Substitutions in a nanobody against a bacterial DNA ligase

The nanobody covered a patch of a bacterial DNA ligase where a loop near the start of the chain lies beside several helices. This surface offers exposed backbone for hydrogen bonding, nonpolar side chains for packing, and a scattering of acidic residues.

Target sequence: MTAHDEFFKFPSTPHIAWLAAGSPRADKVLDLDDAKAMLDGGVIVEEKVDGANLGISVDGSGGFCVQNRGTILGPGAHPQFQPLWGWLAAREERLRAALGTGLILFGEWCFAVHSIRYTRLPDWFLGFDVYDRTAGRFWSTRRRDALLEALGIEGVPRVGAGRFTMEGLVALLGSSGLTEGPLEGVYVRQEDEDWLLDRAKLVRGEFVQSIEEHWRTRKLEKNALAR

Starting binder sequence: ELQLVESGGGLVQAGGSLTVSCAASGFTGSIINMGWSRQAPGKERELVAAIDINGVTEYADTVKGRFTISRDNAKNTLYLQMNSLKPEDTAMYYCAATLLYVSGNKFTASHYWGQGTQVTVSG

Computed backbone of the complex, before any changes:
Amino acid sequence: MTAHDEFFKFPSTPHIAWLAAGSPRADKVLDLDDAKAMLDGGVIVEEKVDGANLGISVDGSGGFCVQNRGTILGPGAHPQFQPLWGWLAAREERLRAALGTGLILFGEWCFAVHSIRYTRLPDWFLGFDVYDRTAGRFWSTRRRDALLEALGIEGVPRVGAGRFTMEGLVALLGSSGLTEGPLEGVYVRQEDEDWLLDRAKLVRGEFVQSIEEHWRTRKLEKNALAR
Amino acid sequence: ELQLVESGGGLVQAGGSLTVSCAASGFTGSIINMGWSRQAPGKERELVAAIDINGVTEYADTVKGRFTISRDNAKNTLYLQMNSLKPEDTAMYYCAATLLYVSGNKFTASHYWGQGTQVTVSG
């Protein structure tokens, strides 16, 4: 049992509200009481970065395993991942030591423009979660951020923290620090000291997306680093 | 249902000024975004200006510096002050709003348009 036994499918994240036109599937949006309870209990709010989801782990032989969506990536993967191998190689010893065989580091790979053009990325990989295989759970942002700092890896931006009304959460859908325009959305995290307890997302509505569609008539292209 | 009623359109000379307004009524919930779009004969509807829940504004390049969007939350009324008008500003001006509310036991939004008010710039 090899690469498939090391795969962990990143779970789908429900919407805390539906701001776009049309009707989503009912199981994709939180019920009112759950949404209110999450926001009233205190949350951490982070930018939802528009890129490719990657999970980085180390197998029993000490080799890297990189997963994207439903696949394990190889060196011949889509061109957007071409810089990934050099990025990993530069961090190999530290990643191997820190992750061991028990952790998966999830992040957004932001080399290629998807829907939003980024102009001020701090790096191509932005970490957002650590999965602990032994516990079967995701770490809190406190533990994640300590790991990211030790590795010299950038995380996704924090947008806010605390208790929110839904209107207050919507108000966080402002400008992105990673570009000259609005952010795609936010992730809302309910945590205890050590663990992620629950997660939801809020994505910008259709009115704003139709403005952005005008600017995205161009072909797929590369984002830009701040440095 | 949210009703959006535009007013203040009319005929104006090039170089002149006009204010259009949009009154919102008949709703429960929160208006989280409002804006103006326009459509000239034979052209596609285009965004002119928008204002979000925080009062942050956005303008089309073609109107920057000439148009000012504003909102009176007490009256639920949106305004567009149009200065230095040009013949190419001639269009039907539509108010738009996004309403955040509860439906089907979930937080949701709906997008609404008004009937429009005609602005005609002569000369």

All structures and binding effects described here came from computation rather than measurement.

The first mutant carried F107->M in CDR3. The phenylalanine had packed against target A17, L32, A35, K36 and M166, with a backbone hydrogen bond to target W18. With this substitution, the modelled association with the target seemed to deteriorate, and the starting design was retained. Methionine kept the backbone bond but lost target A35 and K36, while binder H111 lost its hydrogen bond to target L19. A flexible chain probably filled this nonpolar site less well than a broad aromatic ring.

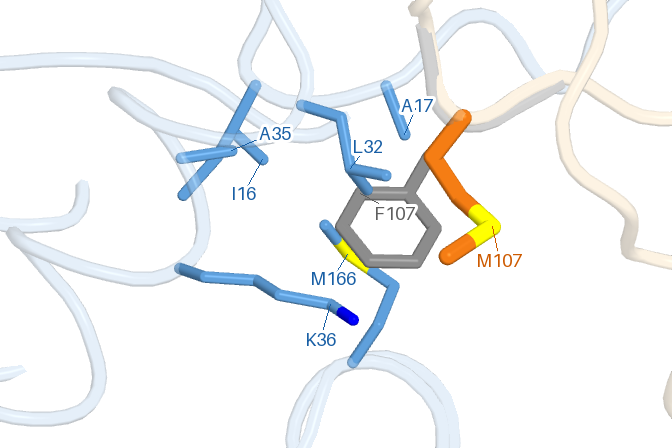
F107->M beside target A17, L32, A35, K36 and M166, with the old side chain gray, the new one orange and target residues blue. These views use one predicted model apiece and draw its polar contacts as dashes; the text counts only contacts that most of the models share.

The next mutant paired I32->T in CDR1 with N54->Y in CDR2. The isoleucine had touched target V170, and the asparagine had hydrogen-bonded to the backbone of target A171. The bottom line was much poorer predicted binding, so neither was kept. Both new residues reached the same partners, but packing replaced the hydrogen bond, the binder shifted, and binder A50 left target F207. Tyrosine's bulk or threonine's polarity may have been responsible.

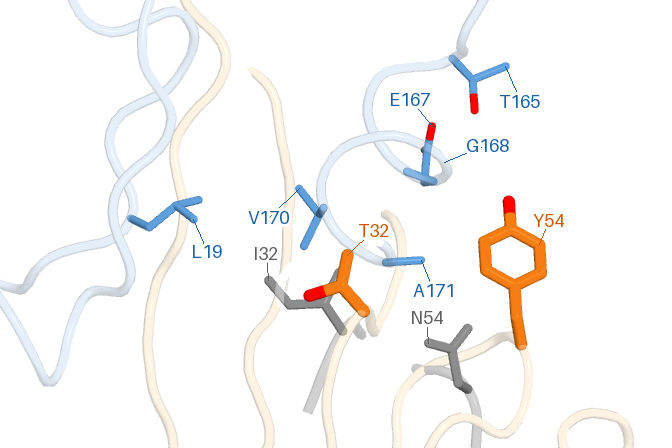
I32->T and N54->Y near target E167, V170 and A171.

V102->Y replaced a CDR3 valine that rested on target L32. This substitution was expected to lower affinity sharply, and it was dropped. The mutant could not be placed reliably on the target, so its contacts were unknown. Perhaps the ring was too large for a space that suited valine.

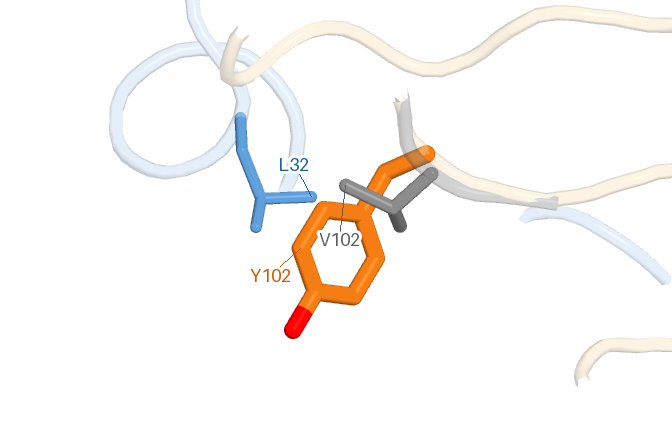
V102->Y beside target L32.

E58->M in CDR2 came with A109->M in CDR3. The glutamate had no lasting target contact, whereas the alanine touched target L19 and paired its backbone with that of target W18. For the modelled complex, this was a strongly affinity-reducing change, and the starting design stayed. No dependable binding arrangement emerged. A longer side chain at binder position 109 might have crowded the target loop, although E58->M could also have contributed.

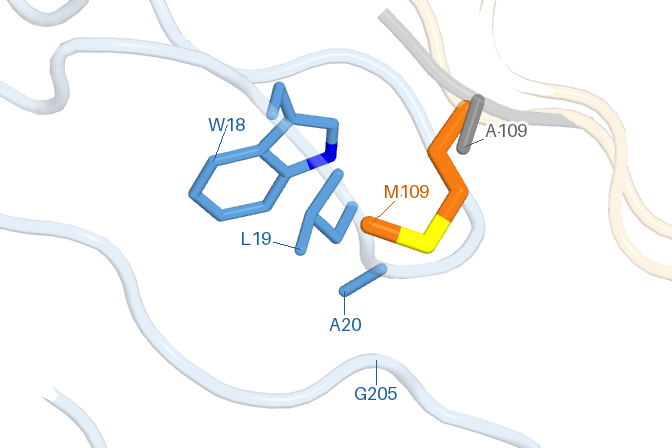
A109->M, laid onto the earlier design's pose, near target W18, L19, A20 and G205.

Another mutant combined N33->R in CDR1 with T108->V in CDR3. The asparagine had lain against target F207, and the threonine had hydrogen-bonded to the backbone of target W18. With this pair, the computed association seemed to improve, making it the best design so far. Arginine formed a salt bridge with target E206, despite the nearby positive charge of target R204. Valine only grazed target W18, and binder A50 lost contact with target F207. The salt bridge plausibly outweighed these losses, but neither substitution was tested alone.

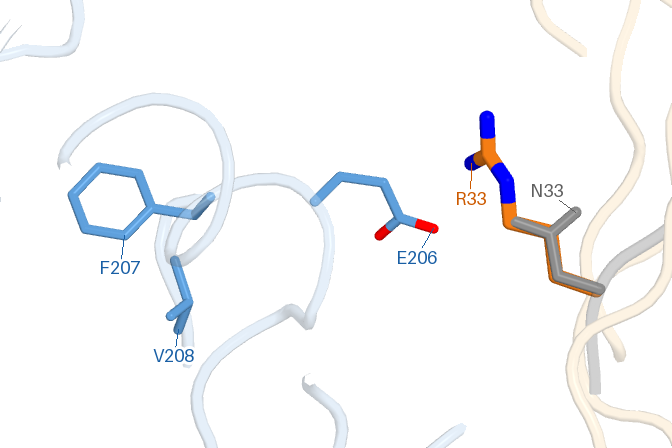
N33->R near target E206, F207 and V208.

On that background came V56->N in CDR2 and F107->W. The valine had no persistent target contact, while the phenylalanine occupied the site around target A17, L32 and M166. The net result was improved predicted binding, and both were carried forward. Binder N56 made no steady contact either. Tryptophan kept those nonpolar partners and the backbone bond to target W18, but lost target A35 and K36 just as methionine had. The contacts therefore did not explain the gain. A larger aromatic face may have filled the site better, though a contribution from V56->N could not be excluded.

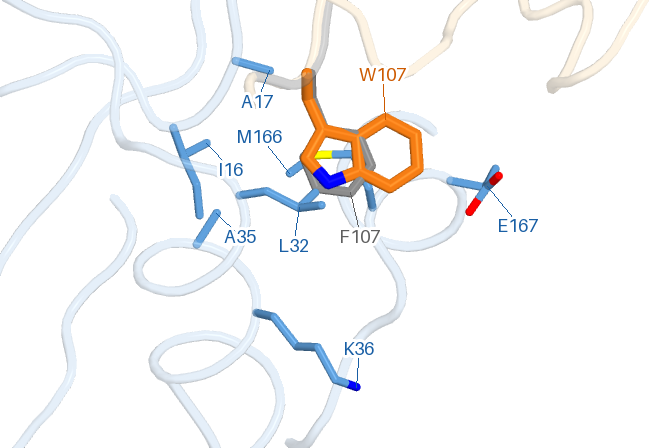
F107->W among target A17, L32, A35, K36 and M166.

S30->T in CDR1 was tried with L100->I in CDR3. The serine had hydrogen-bonded to target E167, and the leucine had touched target M166 and E167. The pair was expected to lower affinity relative to the best design so far, and was set aside. Threonine preserved the hydrogen bond, but isoleucine no longer reached target M166. Branching closer to the backbone may have fitted less well at either position.

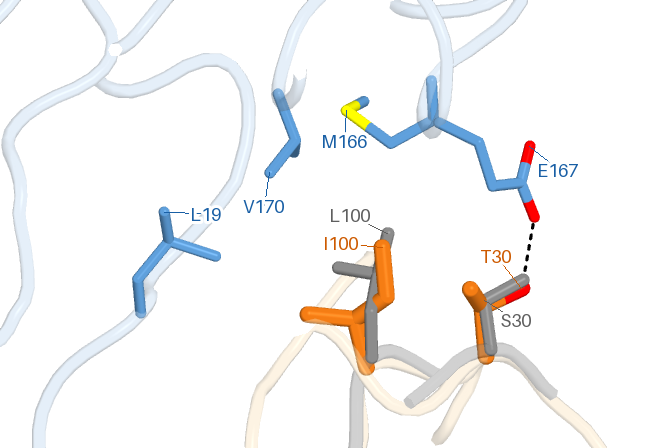
S30->T and L100->I near target L19, M166, E167 and V170.

L100->V and V102->W altered the leucine lying on target M166 and E167 and the valine lying on target L32. For the complex, this was predicted to be a severely affinity-reducing change, and it was discarded. The binder's placement was too uncertain to assign contacts. The result echoed V102->Y, suggesting little room for a large ring there, although shortening the leucine may also have mattered.

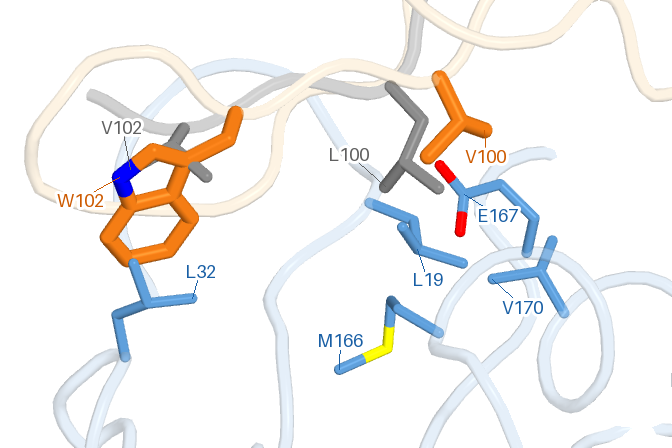
L100->V and V102->W near target L32, M166 and E167.

N105->D changed a CDR3 residue whose backbone hydrogen-bonded to that of target L32. With aspartate, the modelled association seemed to hold, and the best design so far remained in place. The backbone bond survived, although the new negative charge sat near target D31 and binder N54 lost its packing against target A171. A contact made through the backbone probably depended little on the side chain.

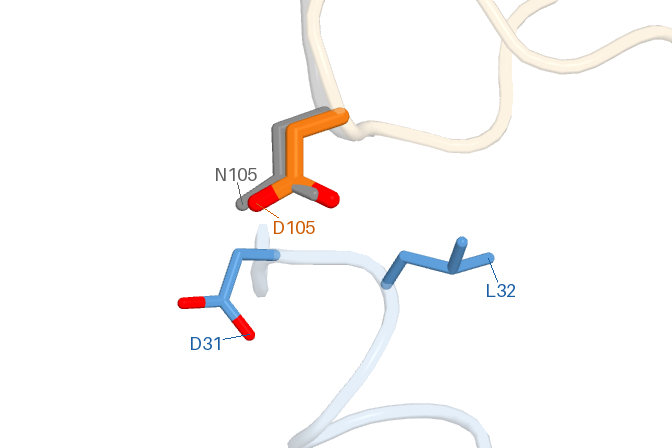
N105->D beside target D31 and L32.

N54->G removed a side chain that touched target A171 and hydrogen-bonded to its backbone. The bottom line was improved predicted binding, and this mutant became the best design so far. Glycine hardly reached target A171, but its binder neighbour I53 gained packing against target E167 and V170. Glycine's small size and flexibility may have let CDR2 settle closer, which would also fit the poor showing of the mutant with tyrosine here.

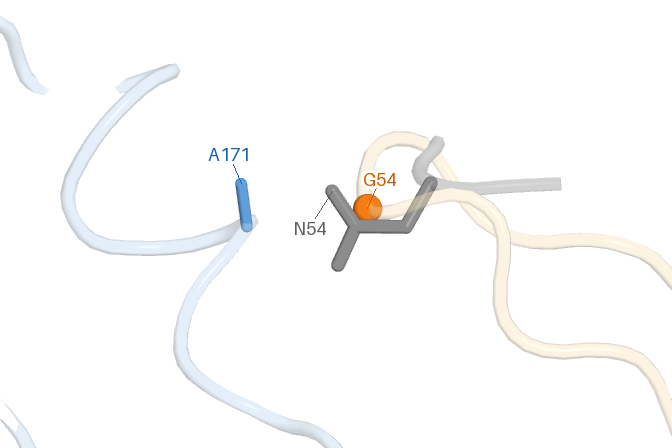
N54->G beside target A171.

N105->S revisited the asparagine whose backbone paired with target L32. This substitution was expected to leave affinity essentially intact, and it was not adopted. Serine made the same backbone bond, again suggesting that the side chain mattered little.

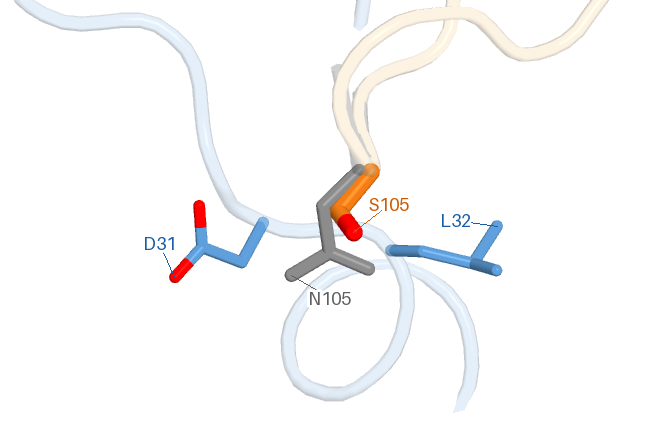
N105->S beside target D31 and L32.

K106->W was combined with A109->L in CDR3. The lysine had formed a salt bridge with target D31, touched target V29 and hydrogen-bonded to its backbone; the alanine lay along target W18 and L19. In the computed complex, the pair reduced affinity greatly and was rejected. Tryptophan packed against target P24, A26 and V29 but made none of lysine's polar bonds, while leucine kept alanine's contacts. Elsewhere, binder L100 and V108 gained packing as binder I32 and R33 lost some. The missing polar bonds, extra bulk at binder position 109, or both could have been the cause.

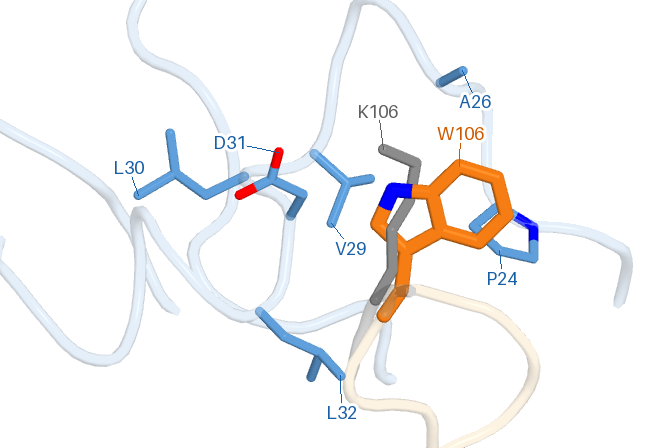
K106->W near target P24, A26, V29 and D31.

N105->R and K106->V changed the asparagine paired with target L32 and the lysine engaging target V29 and D31. With both, the predicted association seemed to hold steady, and the best design so far was unchanged. Valine kept only the packing against target V29, while arginine retained the backbone bond and formed salt bridges with target D31 and D33. Moving the positive charge one position along may have compensated for losing lysine.

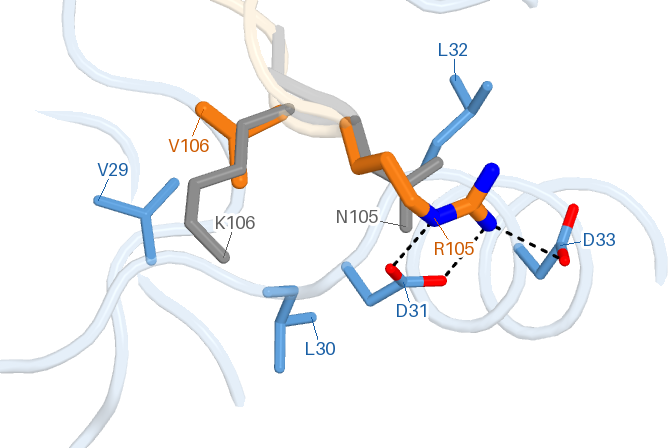
N105->R and K106->V along target V29, D31, L32 and D33.

R33->H and V102->P replaced the arginine bridging to target E206 and the valine touching target L32. The upshot was poorer predicted binding, so neither was retained. Histidine scarcely met target E206, proline still touched target L32, and binder L100 lost contact with target E167. Loss of the salt bridge was a likely cost, though proline may also have constrained CDR3.

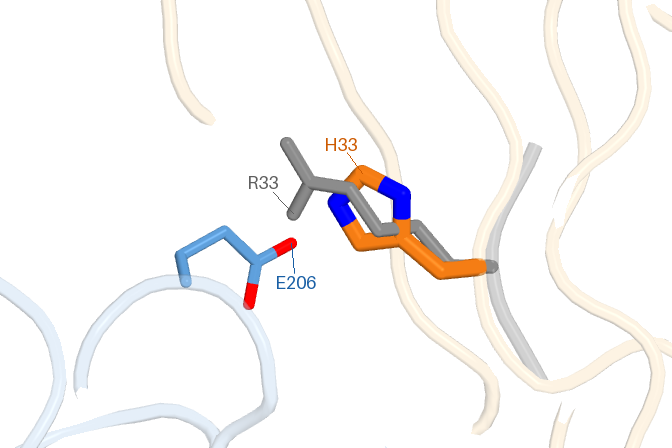
R33->H beside target E206.

A109->Y changed only the alanine that touched target L19 and shared a backbone bond with target W18. It was expected to lower affinity substantially, and alanine stayed. Tyrosine packed against target L19 and A20 and hydrogen-bonded to their backbone, but the bond to target W18 disappeared. Binder K106 also lost its packing against target V29 and its salt bridge with target D31. The ring probably pushed CDR3 out of alignment, consistent with the other mutants that enlarged this residue.

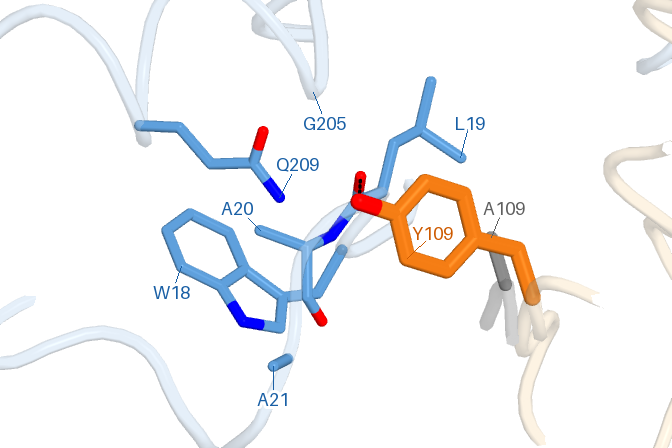
A109->Y near target W18, L19, A20 and A21.

The best design overall was the mutant that added N54->G to N33->R, V56->N, F107->W and T108->V. It was predicted to bind far better than the start, with a confidently modelled interface.

Final binder sequence: ELQLVESGGGLVQAGGSLTVSCAASGFTGSIIRMGWSRQAPGKERELVAAIDIGGNTEYADTVKGRFTISRDNAKNTLYLQMNSLKPEDTAMYYCAATLLYVSGNKWVASHYWGQGTQVTVSG

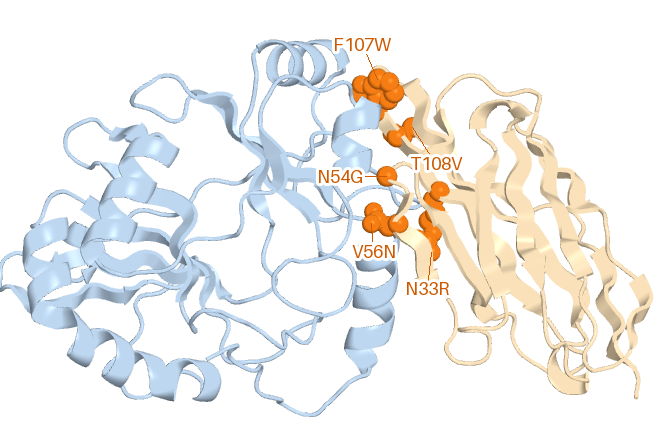
The final complex, with the target pale blue, the binder pale orange and side chains that differ from the start as orange spheres.

Taken together, the predictions favored a binder whose CDR3 backbone paired with target L32 through position 105 and with target W18 through positions 107 and 109. They favored a large aromatic residue at binder position 107, against target A17, L32 and M166, along with alanine at binder position 109, valine at 102 and, less certainly, leucine at 100. Binder position 105 tolerated varied side chains, and a positive charge there or at 106 appeared to suit target D31.

Outside CDR3, the preferred binder had arginine at position 33 facing target E206, and glycine at 54 beside an isoleucine that packed on the target helix. It also retained its own S30 and I32 against target E167 and V170. The predictions argued against methionine at binder position 107 and, most clearly, against bulky side chains at 102 and 109. Paired substitutions also cast doubt on large rings at binder positions 54 and 106, and on giving up the arginine at 33.